# Designing a minibinder against a Vibrio DUF4145 domain-containing protein

Target sequence: MKSVEVIKGKWRSVFEKEDDLGVVLRAHIIIENIIEDFIGSRVQDVKAFQKMKLTFEQKKHMAMALGFDSRFDRPLKNLTTLRNKFAHDLRDNINQSDINNFYKSFDEIDKKAMNQQLCAVKNPSQQSLHKGLSDAPVRVQFTVYVTCLCVAIHSFVYSSM

Starting binder sequence: DDDDDDEYRRQLLKAIDKAFDKYFKELENLKEKGKDNEEDRIEIFQKFAARFAREFLRFAKNQ

This is the structural model for those sequences.
């Protein structure tokens, strides 16, 4: 599997001049591809799997059946919900409520990992990734969280192959 | 003018490039050791998350 360097270019392109819909859609697709790579590494016939044309939710559950870490279930569900708001609702932008919900969906292990480097100060209640980002544009906040999710998943998938 | 937006975007792309380059090196080193455990995977992710978020927090305070 040599997709490691390819993710950098694809991920970087998500945050060039795309609107909020484009950012959410592209991030979701890239994460879906990483999950597909995990499944492909565990099944006998990758081409047969690819012909099934499963939904994202079906691929997530199939991956979990094959050993994918269930700690990613809630943030992936939240990301899919956000994507669906753009596809089915008159949604133009990511809002602060979307960001708060996305952050809350992360597993405590991943929240701790994200916050540990930002909690070097003496007042940890005021030094969290979520609070440190609160003045940034919503797009930037989403970018940080979805990038952390992507790398957490990527490191799980490609370190186990 | 949109000089602040261009600088913000440049810092975002620079942070992405830098964080991923270090991440790929660390992931490759882990695989070459032939030793793979949850603690090492979390540490690699933790380093990535801290570096990436630090660039944005620095930039957000200047906006």
């Amino acid at each position: 599997m040599k997709s490691v360097e390819v993710i950098k270019g694809k991920w970087r392109s998500v945050f060039e001049k795309e609107d909020d819909l484009g950012v959410v859609l592209r991030a979701h697709i890239i994460i879906e591809n990483i999950i597909e790579d995990f499944i492909g590494s565990r099944v006998q016939d990758v081409k047969a799997f690819q012909k099934m044309k499963l939904t994202f939710e079906q691929k997530k559950h199939m991956a979990m059946a094959l050993g994918f870490d269930s700690r990613f279930d809630r943030p992936l569900k939240n990301l899919t919900t956000l994507r669906n708001k753009f596809a089915h609702d008159l949604r133009d932008n990511i809002n602060q409520s979307d960001i708060n919900n996305f952050y809350k969906s992360f597993d405590e292990i991943d929240k701790k990992a994200m916050n540990q480097q930002l909690c070097a100060v003496k007042n940890p209640s005021q030094q969290s990734l979520h609070k440190g980002l609160s003045d940034a544009p919503v797009r930037v906040q989403f970018t940080v969280y979805v990038t952390c999710l992507c790398v957490a998943i990527h490191s799980f998938v490609y370190s186990s192959m | 003018d949109d000089d602040d937006d261009d600088e913000y975007r440049r810092q975002l792309l620079k942070a992405i490039d830098k964080a991923f380059d270090k991440y790929f090196k660390e992931l490759e080193n882990l695989k070459e050791k032939g030793k793979d455990n949850e603690e090492d995977r979390i540490e690699i992710f933790q380093k990535f998350a801290a570096r990436f978020a630090r660039e944005f927090l620095r930039f957000a305070k200047n906006q």

All structures and binding changes described here are computational predictions, and none has been confirmed by measurement.

## 1. Glu38His

Glu38, in the binder's second helix, makes no lasting contact with the target. With histidine here, the variant is predicted to bind about as tightly as the incumbent, the best design so far, which at this point is the starting sequence. His38 also finds no partner, which probably explains the indifference. The glutamate stays.

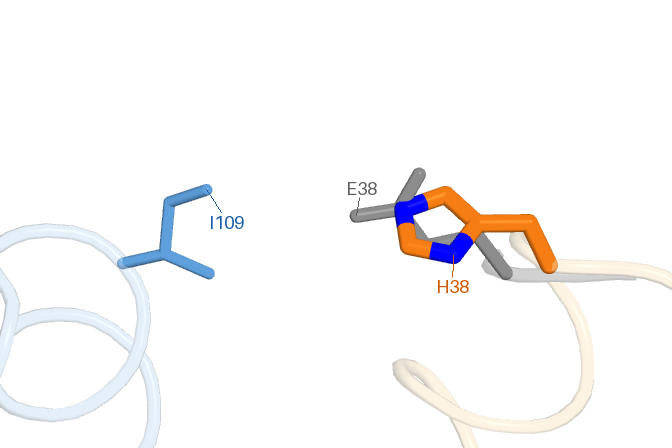
Glu38His near target Ile109, with the old side chain in gray, the new one in orange and the target in blue. The close-ups each come from a single predicted structure, whose polar contacts are dashed; the text counts only contacts that most of the models share.

## 2. Tyr23Val

Tyr23, in the binder's first helix, lies against target Val151, His154 and Ser155, hydrogen bonding to His154 and the Ser155 backbone. The valine variant is predicted to underperform the incumbent by a wide margin and is dropped. It cannot be placed reliably on the target. Valine presumably lacks both the reach of the ring and the hydroxyl needed for those bonds.

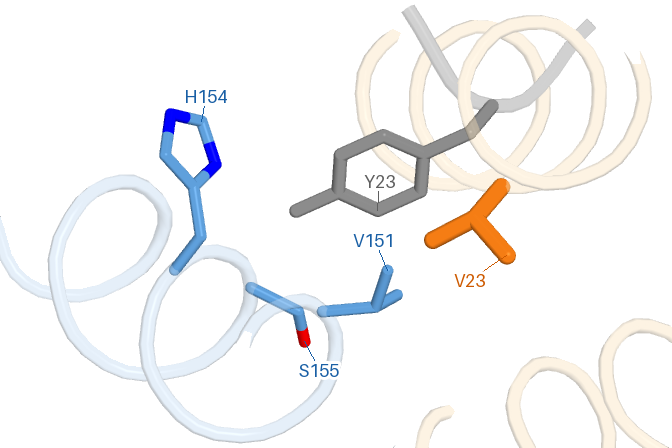
Tyr23Val with target Val151, His154 and Ser155.

## 3. Tyr23His

Histidine now replaces the same tyrosine, with its ring contacts and hydrogen bonds. Incorporating it is expected to reduce affinity, so Tyr23 remains. His23 touches target Val151 and hydrogen bonds to Ser155, but loses His154. A smaller polar ring appears to do only part of the tyrosine's job.

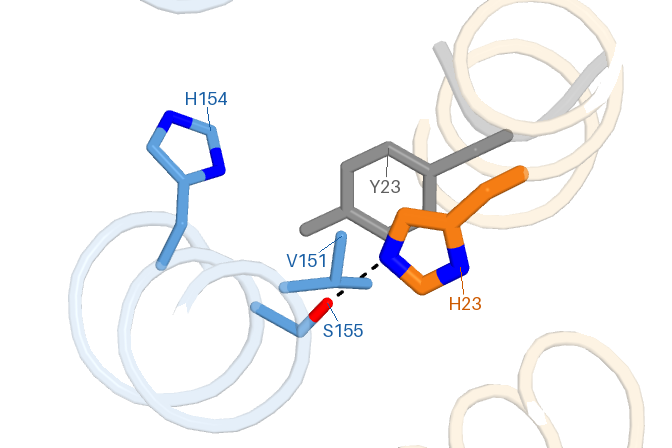
Tyr23His with target Val151, His154 and Ser155.

## 4. Tyr23Ile and Arg41Ser

This variant changes Tyr23 together with Arg41, a second-helix residue that touches and hydrogen bonds to target Ser159. The computed verdict is a loss, and neither substitution is kept. Ile23 only grazes target Val151, while Ser41 rests against Ser155. Both positions give up hydrogen bonds, so either could contribute.

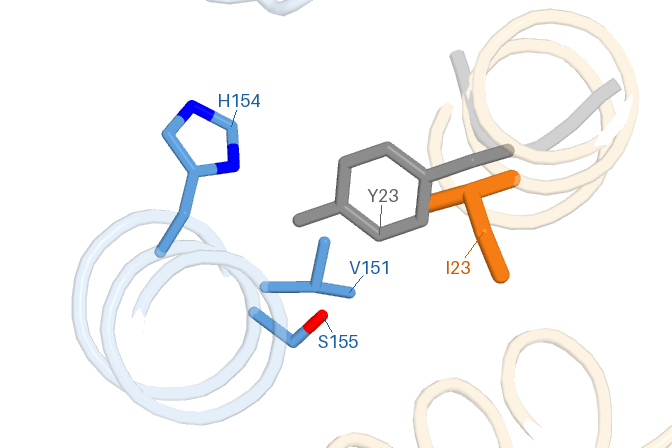
Tyr23Ile with target Val151, His154 and Ser155.

## 5. Lys31Arg

Lys31, late in the binder's first helix, just brushes target Tyr158. Arginine seems to help predicted binding, and this variant becomes the incumbent. Arg31 lies against Tyr158 and hydrogen bonds to the backbone of target Tyr158 and Met161. Since the charge is unchanged, the benefit plausibly comes from the broad guanidinium group, which can donate hydrogen bonds to neighboring carbonyls.

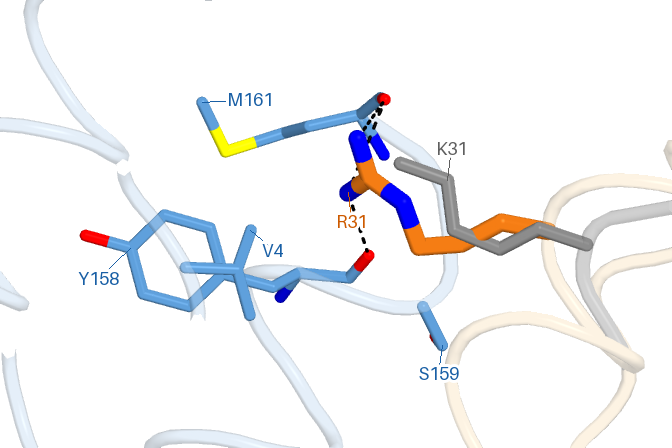
Lys31Arg with target Val4, Tyr158, Ser159 and Met161.

## 6. Arg9Val and Arg54Phe

Binder Arg9, in the first helix, sits near the similarly charged target Arg139. Binder Arg54, in the second, hydrogen bonds to the backbone of target Gln117. The double variant is predicted to bind more loosely and is set aside. Val9 scarcely reaches target Phe15, and Phe54 has no lasting partner. Any relief of repulsion seems outweighed, though the two effects cannot be separated.

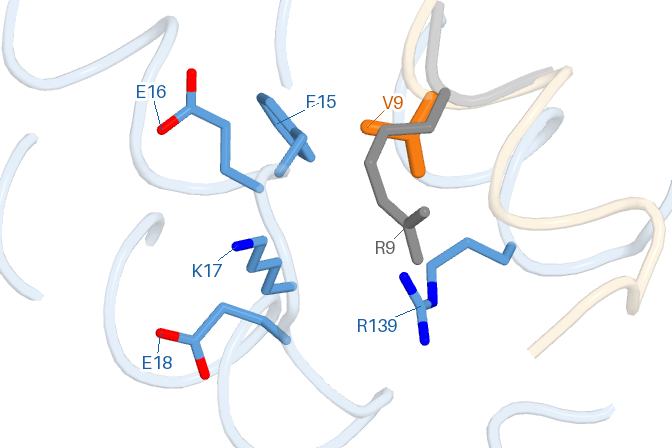
Arg9Val with target Phe15, Glu16, Lys17, Glu18 and Arg139.

## 7. Leu27Phe and Phe48Lys

Leu27, in the binder's first helix, touches target Tyr158 and Ser159, while Phe48, in the second, covers target Thr147 and Val151. The binder with both substitutions falls far short of the incumbent in the prediction and is discarded. No dependable binding geometry emerges. A charge on a largely nonpolar surface is a likely cause, but crowding at position 27 could also contribute.

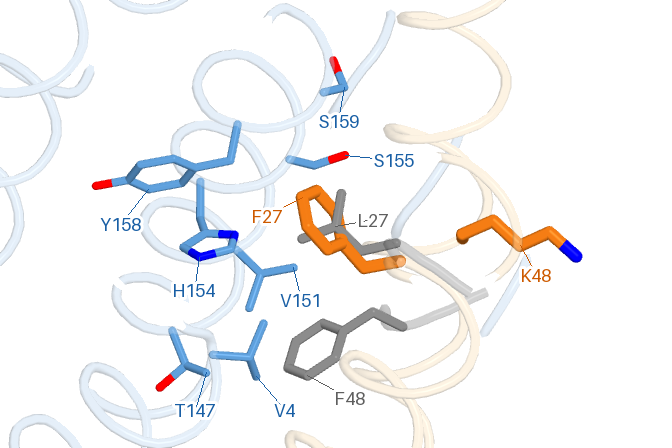
Leu27Phe and Phe48Lys with target Thr147, Val151, Tyr158, Ser159 and nearby residues.

## 8. Ile42Phe

Ile42, in the binder's second helix, rests against target Ile109. Incorporating phenylalanine is predicted to boost affinity greatly, making this variant the incumbent. Phe42 keeps the same partner, and neighboring binder Arg41 gains a hydrogen bond to the backbone of target Ser155. The larger ring may cover the hydrophobic isoleucine more fully, although the contacts alone do not explain so large a gain.

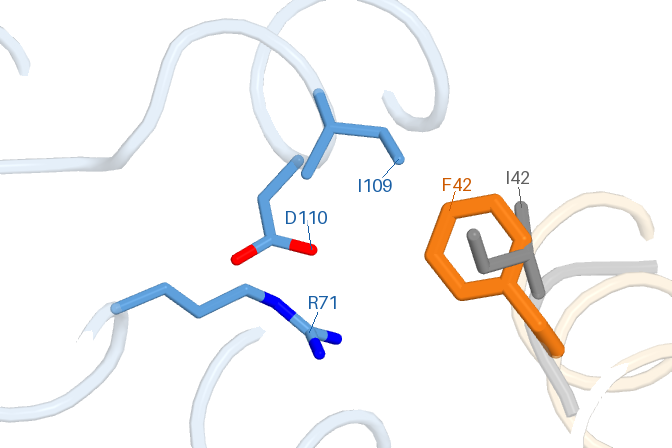
Ile42Phe with target Arg71, Ile109 and Asp110.

## 9. Leu57Tyr

Leu57, late in the binder's second helix, nestles among target Leu118, Gln126, Gly132 and Leu133. The modelled result for tyrosine is a loss, so leucine stays. Tyr57 retains only Gly132, and binder Arg41 loses its bonds to the target backbone. The long, rigid ring probably fits this leucine-lined site poorly.

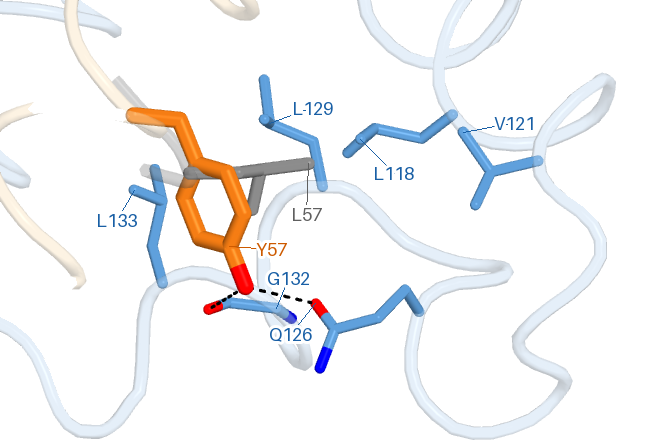
Leu57Tyr with target Leu118, Gln126, Gly132, Leu133 and their neighbors.

## 10. Phe45Leu and Gln46Met

Midway along the binder's second helix, Phe45 contacts target Ala113, Cys148, Val151 and Ala152. Gln46 touches target Ala113 and hydrogen bonds to Gln116. Together the substitutions seem to hurt predicted binding severely, and both are dropped. The complex cannot be modelled with confidence. Leucine may underfill the space around the ring, and methionine cannot reproduce the amide's hydrogen bond, but neither effect is isolated.

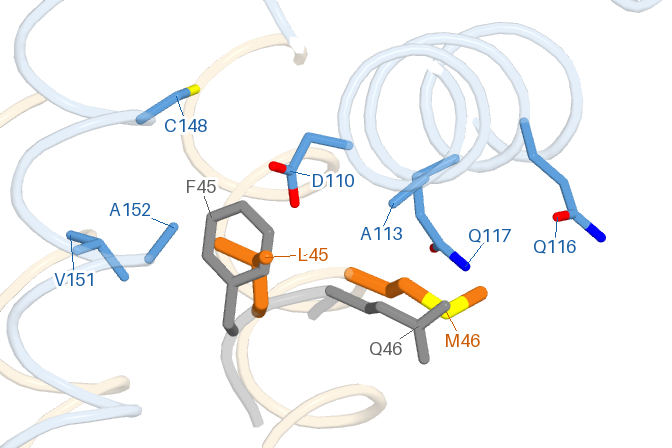
Phe45Leu and Gln46Met with target Ala113, Gln116, Cys148, Val151, Ala152 and nearby residues.

## 11. Tyr8His and Tyr23Arg

Both tyrosines belong to the binder's first helix: Tyr8 leans on target Val140, and Tyr23 still engages Val151, His154 and Ser155. This variant is predicted to bind far more loosely, with no trustworthy placement, and the incumbent stands. The result fits a need for tyrosine's ring and hydroxyl at position 23, though His8 may share responsibility.

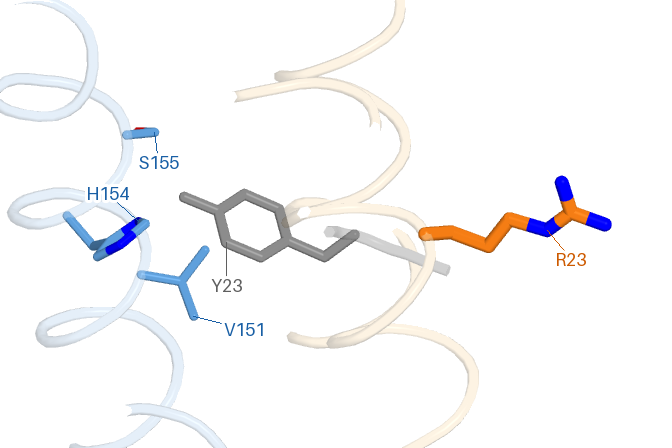
Tyr23Arg, laid onto the earlier design's pose, with target Val151, His154 and Ser155.

## 12. Asp17Glu and Arg41Met

Asp17, in the binder's first helix, touches target Lys8 and forms a salt bridge with Arg12. Binder Arg41 contacts target Ser155 and Tyr158, hydrogen bonding to Ser159 and the backbone of Ser155 and Phe156. The double variant is predicted to outbind the incumbent and replaces it.

Glu17 touches target Arg12 without the salt bridge, and Met41 lies along target Ser155, Tyr158 and Ser159. Binder Asp36 gains contact with Tyr158, while binder Arg31 loses its contact and backbone bond there. Methionine may cover this surface without the cost of burying a charge, but the credit belongs to the pair.

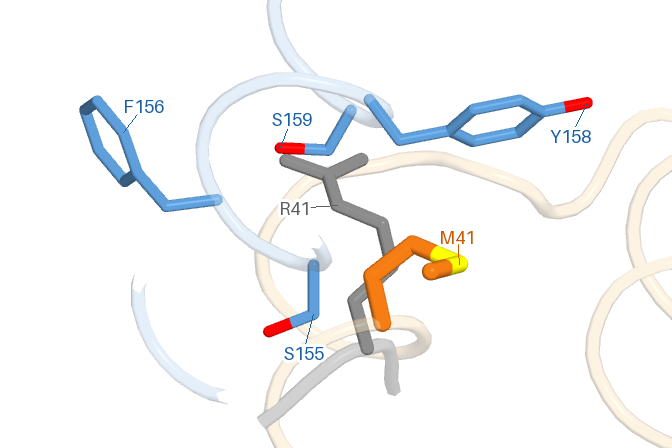
Arg41Met with target Ser155, Phe156, Tyr158 and Ser159.

## 13. Lys14Glu

Lys14, in the binder's first helix, has no regular partner on the target. Incorporating glutamate is expected to leave affinity essentially unaltered, and the lysine is retained. Glu14 is equally uninvolved, so even a charge reversal appears tolerable away from the interface.

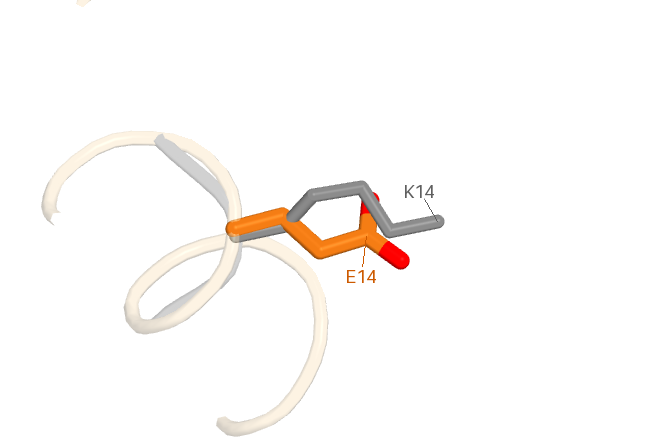
Lys14Glu, with no target residue close enough to be drawn.

## 14. Gln63Thr

Gln63 ends the binder in a loop and makes no persistent target contact. The computed verdict on threonine is neutral, and the incumbent is unchanged. Thr63 also stays free, suggesting that this terminal side chain contributes little.

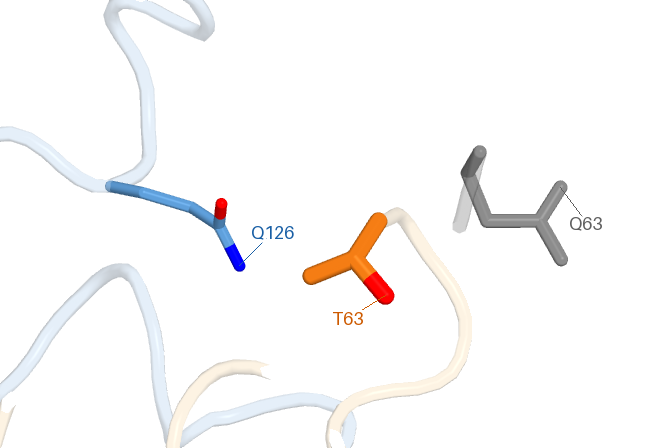
Gln63Thr near target Gln126, with the old binder laid onto the new pose.

## 15. Glu38Gln

In the present incumbent, binder Glu38 touches target Phe156 and lies near the negative charge of target Asp69. Glutamine seems not to matter for predicted binding and is not adopted. Gln38 keeps the Phe156 contact and removes the like-charge pairing. As with histidine earlier, losing the charge brings no advantage, so any repulsion is probably weak.

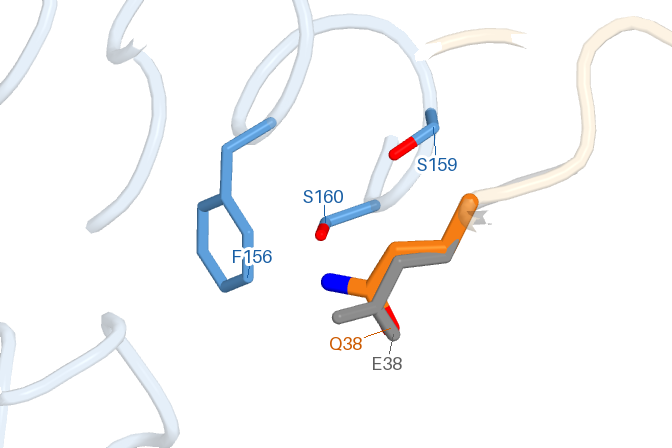
Glu38Gln with target Phe156, Ser159 and Ser160.

## 16. Asp36Ala

Asp36, in the loop between the binder's helices, touches target Tyr158. The alanine variant is predicted to bind more loosely, so aspartate stays. Ala36 still touches Tyr158, leaving the loss unexplained by contacts. Aspartate often stabilizes turns and helix starts, and may do so here.

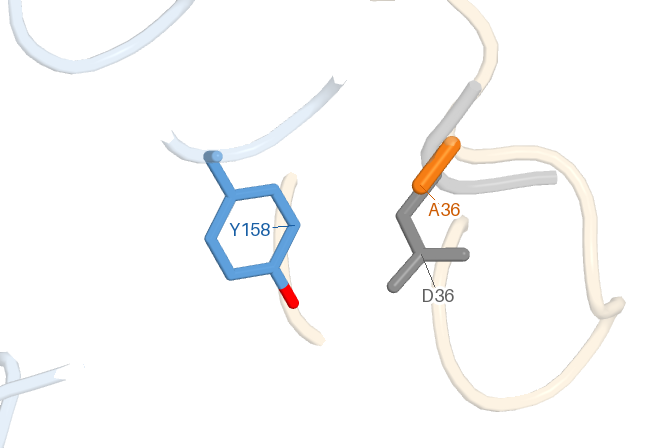
Asp36Ala with target Tyr158.

## 17. Asp36Glu and Phe52Glu

Asp36, beside target Tyr158, now changes together with Phe52, a second-helix residue covering target Thr143, Val144 and Thr147. The binder with both glutamates underperforms the incumbent in the prediction and is not kept. Glu36 maintains the Tyr158 contact, whereas Glu52 trades the ring's packing for a hydrogen bond to Thr147. That is probably a poor exchange, but position 36 is also sensitive and may contribute.

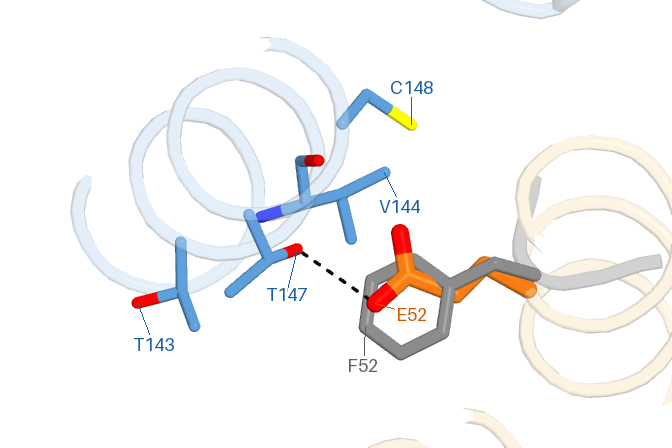
Phe52Glu with target Thr143, Val144, Thr147 and Cys148.

## 18. Phe48Lys

Binder Phe48, lying over target Thr147 and Val151, is now changed alone. Incorporating lysine is predicted to reduce affinity sharply, and phenylalanine stays. Again no reliable complex emerges, probably because a charge replaces a ring on a surface offering no countercharge. This substitution could by itself account for the outcome of variant 7, leaving the effect of Leu27Phe unknown.

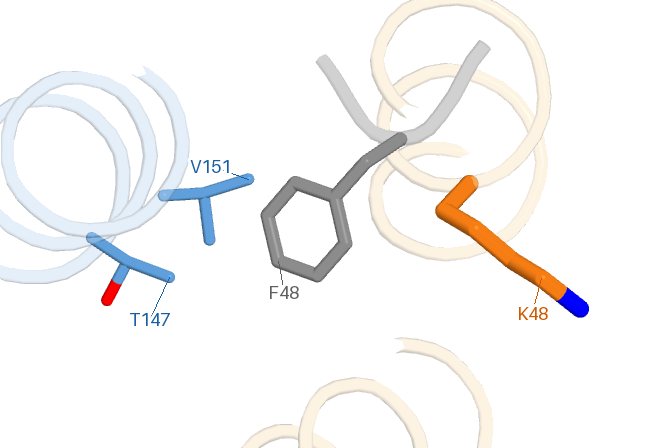
Phe48Lys with target Thr147 and Val151.

## 19. Ile16Val

Ile16, in the binder's first helix, contacts target Phe15 and Thr143. The computed outcome for valine is neutral, so isoleucine remains. Val16 only skims target Trp11, Arg12, Phe15 and Thr143, suggesting that a slightly smaller hydrophobic side chain suffices here.

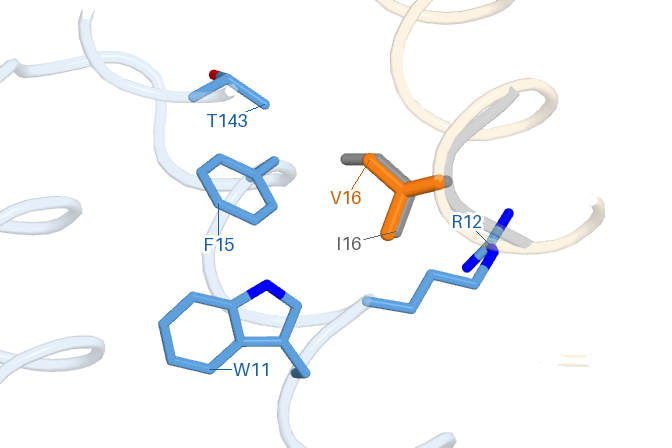
Ile16Val with target Trp11, Arg12, Phe15 and Thr143.

## The resulting design

The best design is variant 12, which carries Asp17Glu, Lys31Arg, Ile42Phe and Arg41Met. It is predicted to bind far better than the starting design, with a confidently modelled interface.

Final binder sequence: DDDDDDEYRRQLLKAIEKAFDKYFKELENLREKGKDNEEDMFEIFQKFAARFAREFLRFAKNQ

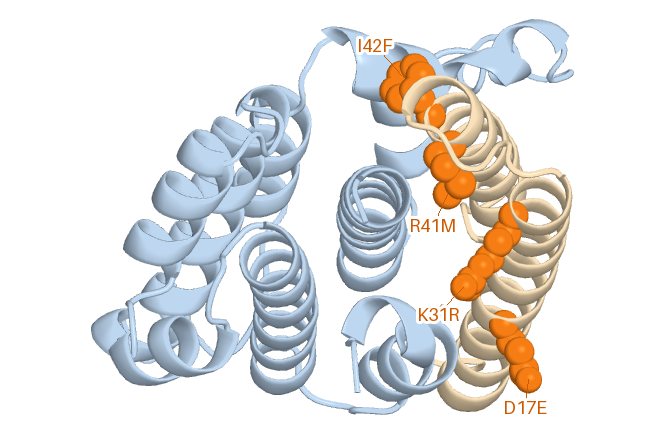
The final complex, with the target in pale blue, the binder in pale orange and side chains that differ from the start as orange spheres.

## What this target wants from a binder

The predictions favor an aromatic core over the target helix running from Val140 to Ser159. Binder Phe48 covers target Thr147 and Val151, while binder Tyr23 combines ring packing with a hydrogen bond to target His154. These positions have the clearest support. Binder Phe45 and Phe52 extend the core, although they are changed only in pairs, and the role of Phe20 is inferred from contacts alone.

Around this core, the predictions favor phenylalanine at binder position 42, against target Ile109, and leucine at 57, near target Leu133. Near target Tyr158, they favor arginine at binder position 31, which hydrogen bonds to it in the final model, and aspartate at 36. Binder Met41 and Glu17 are favored as a pair. Binder positions 14, 38 and 63 tolerate the polar substitutions tried, and position 16 accepts valine.

The predictions argue against putting charges in the aromatic core, shrinking Tyr23 or enlarging Leu57 to tyrosine. Removing a nearby like charge brings no predicted benefit in these variants, whereas the largest predicted gain comes from a bigger hydrophobic side chain at an existing nonpolar contact.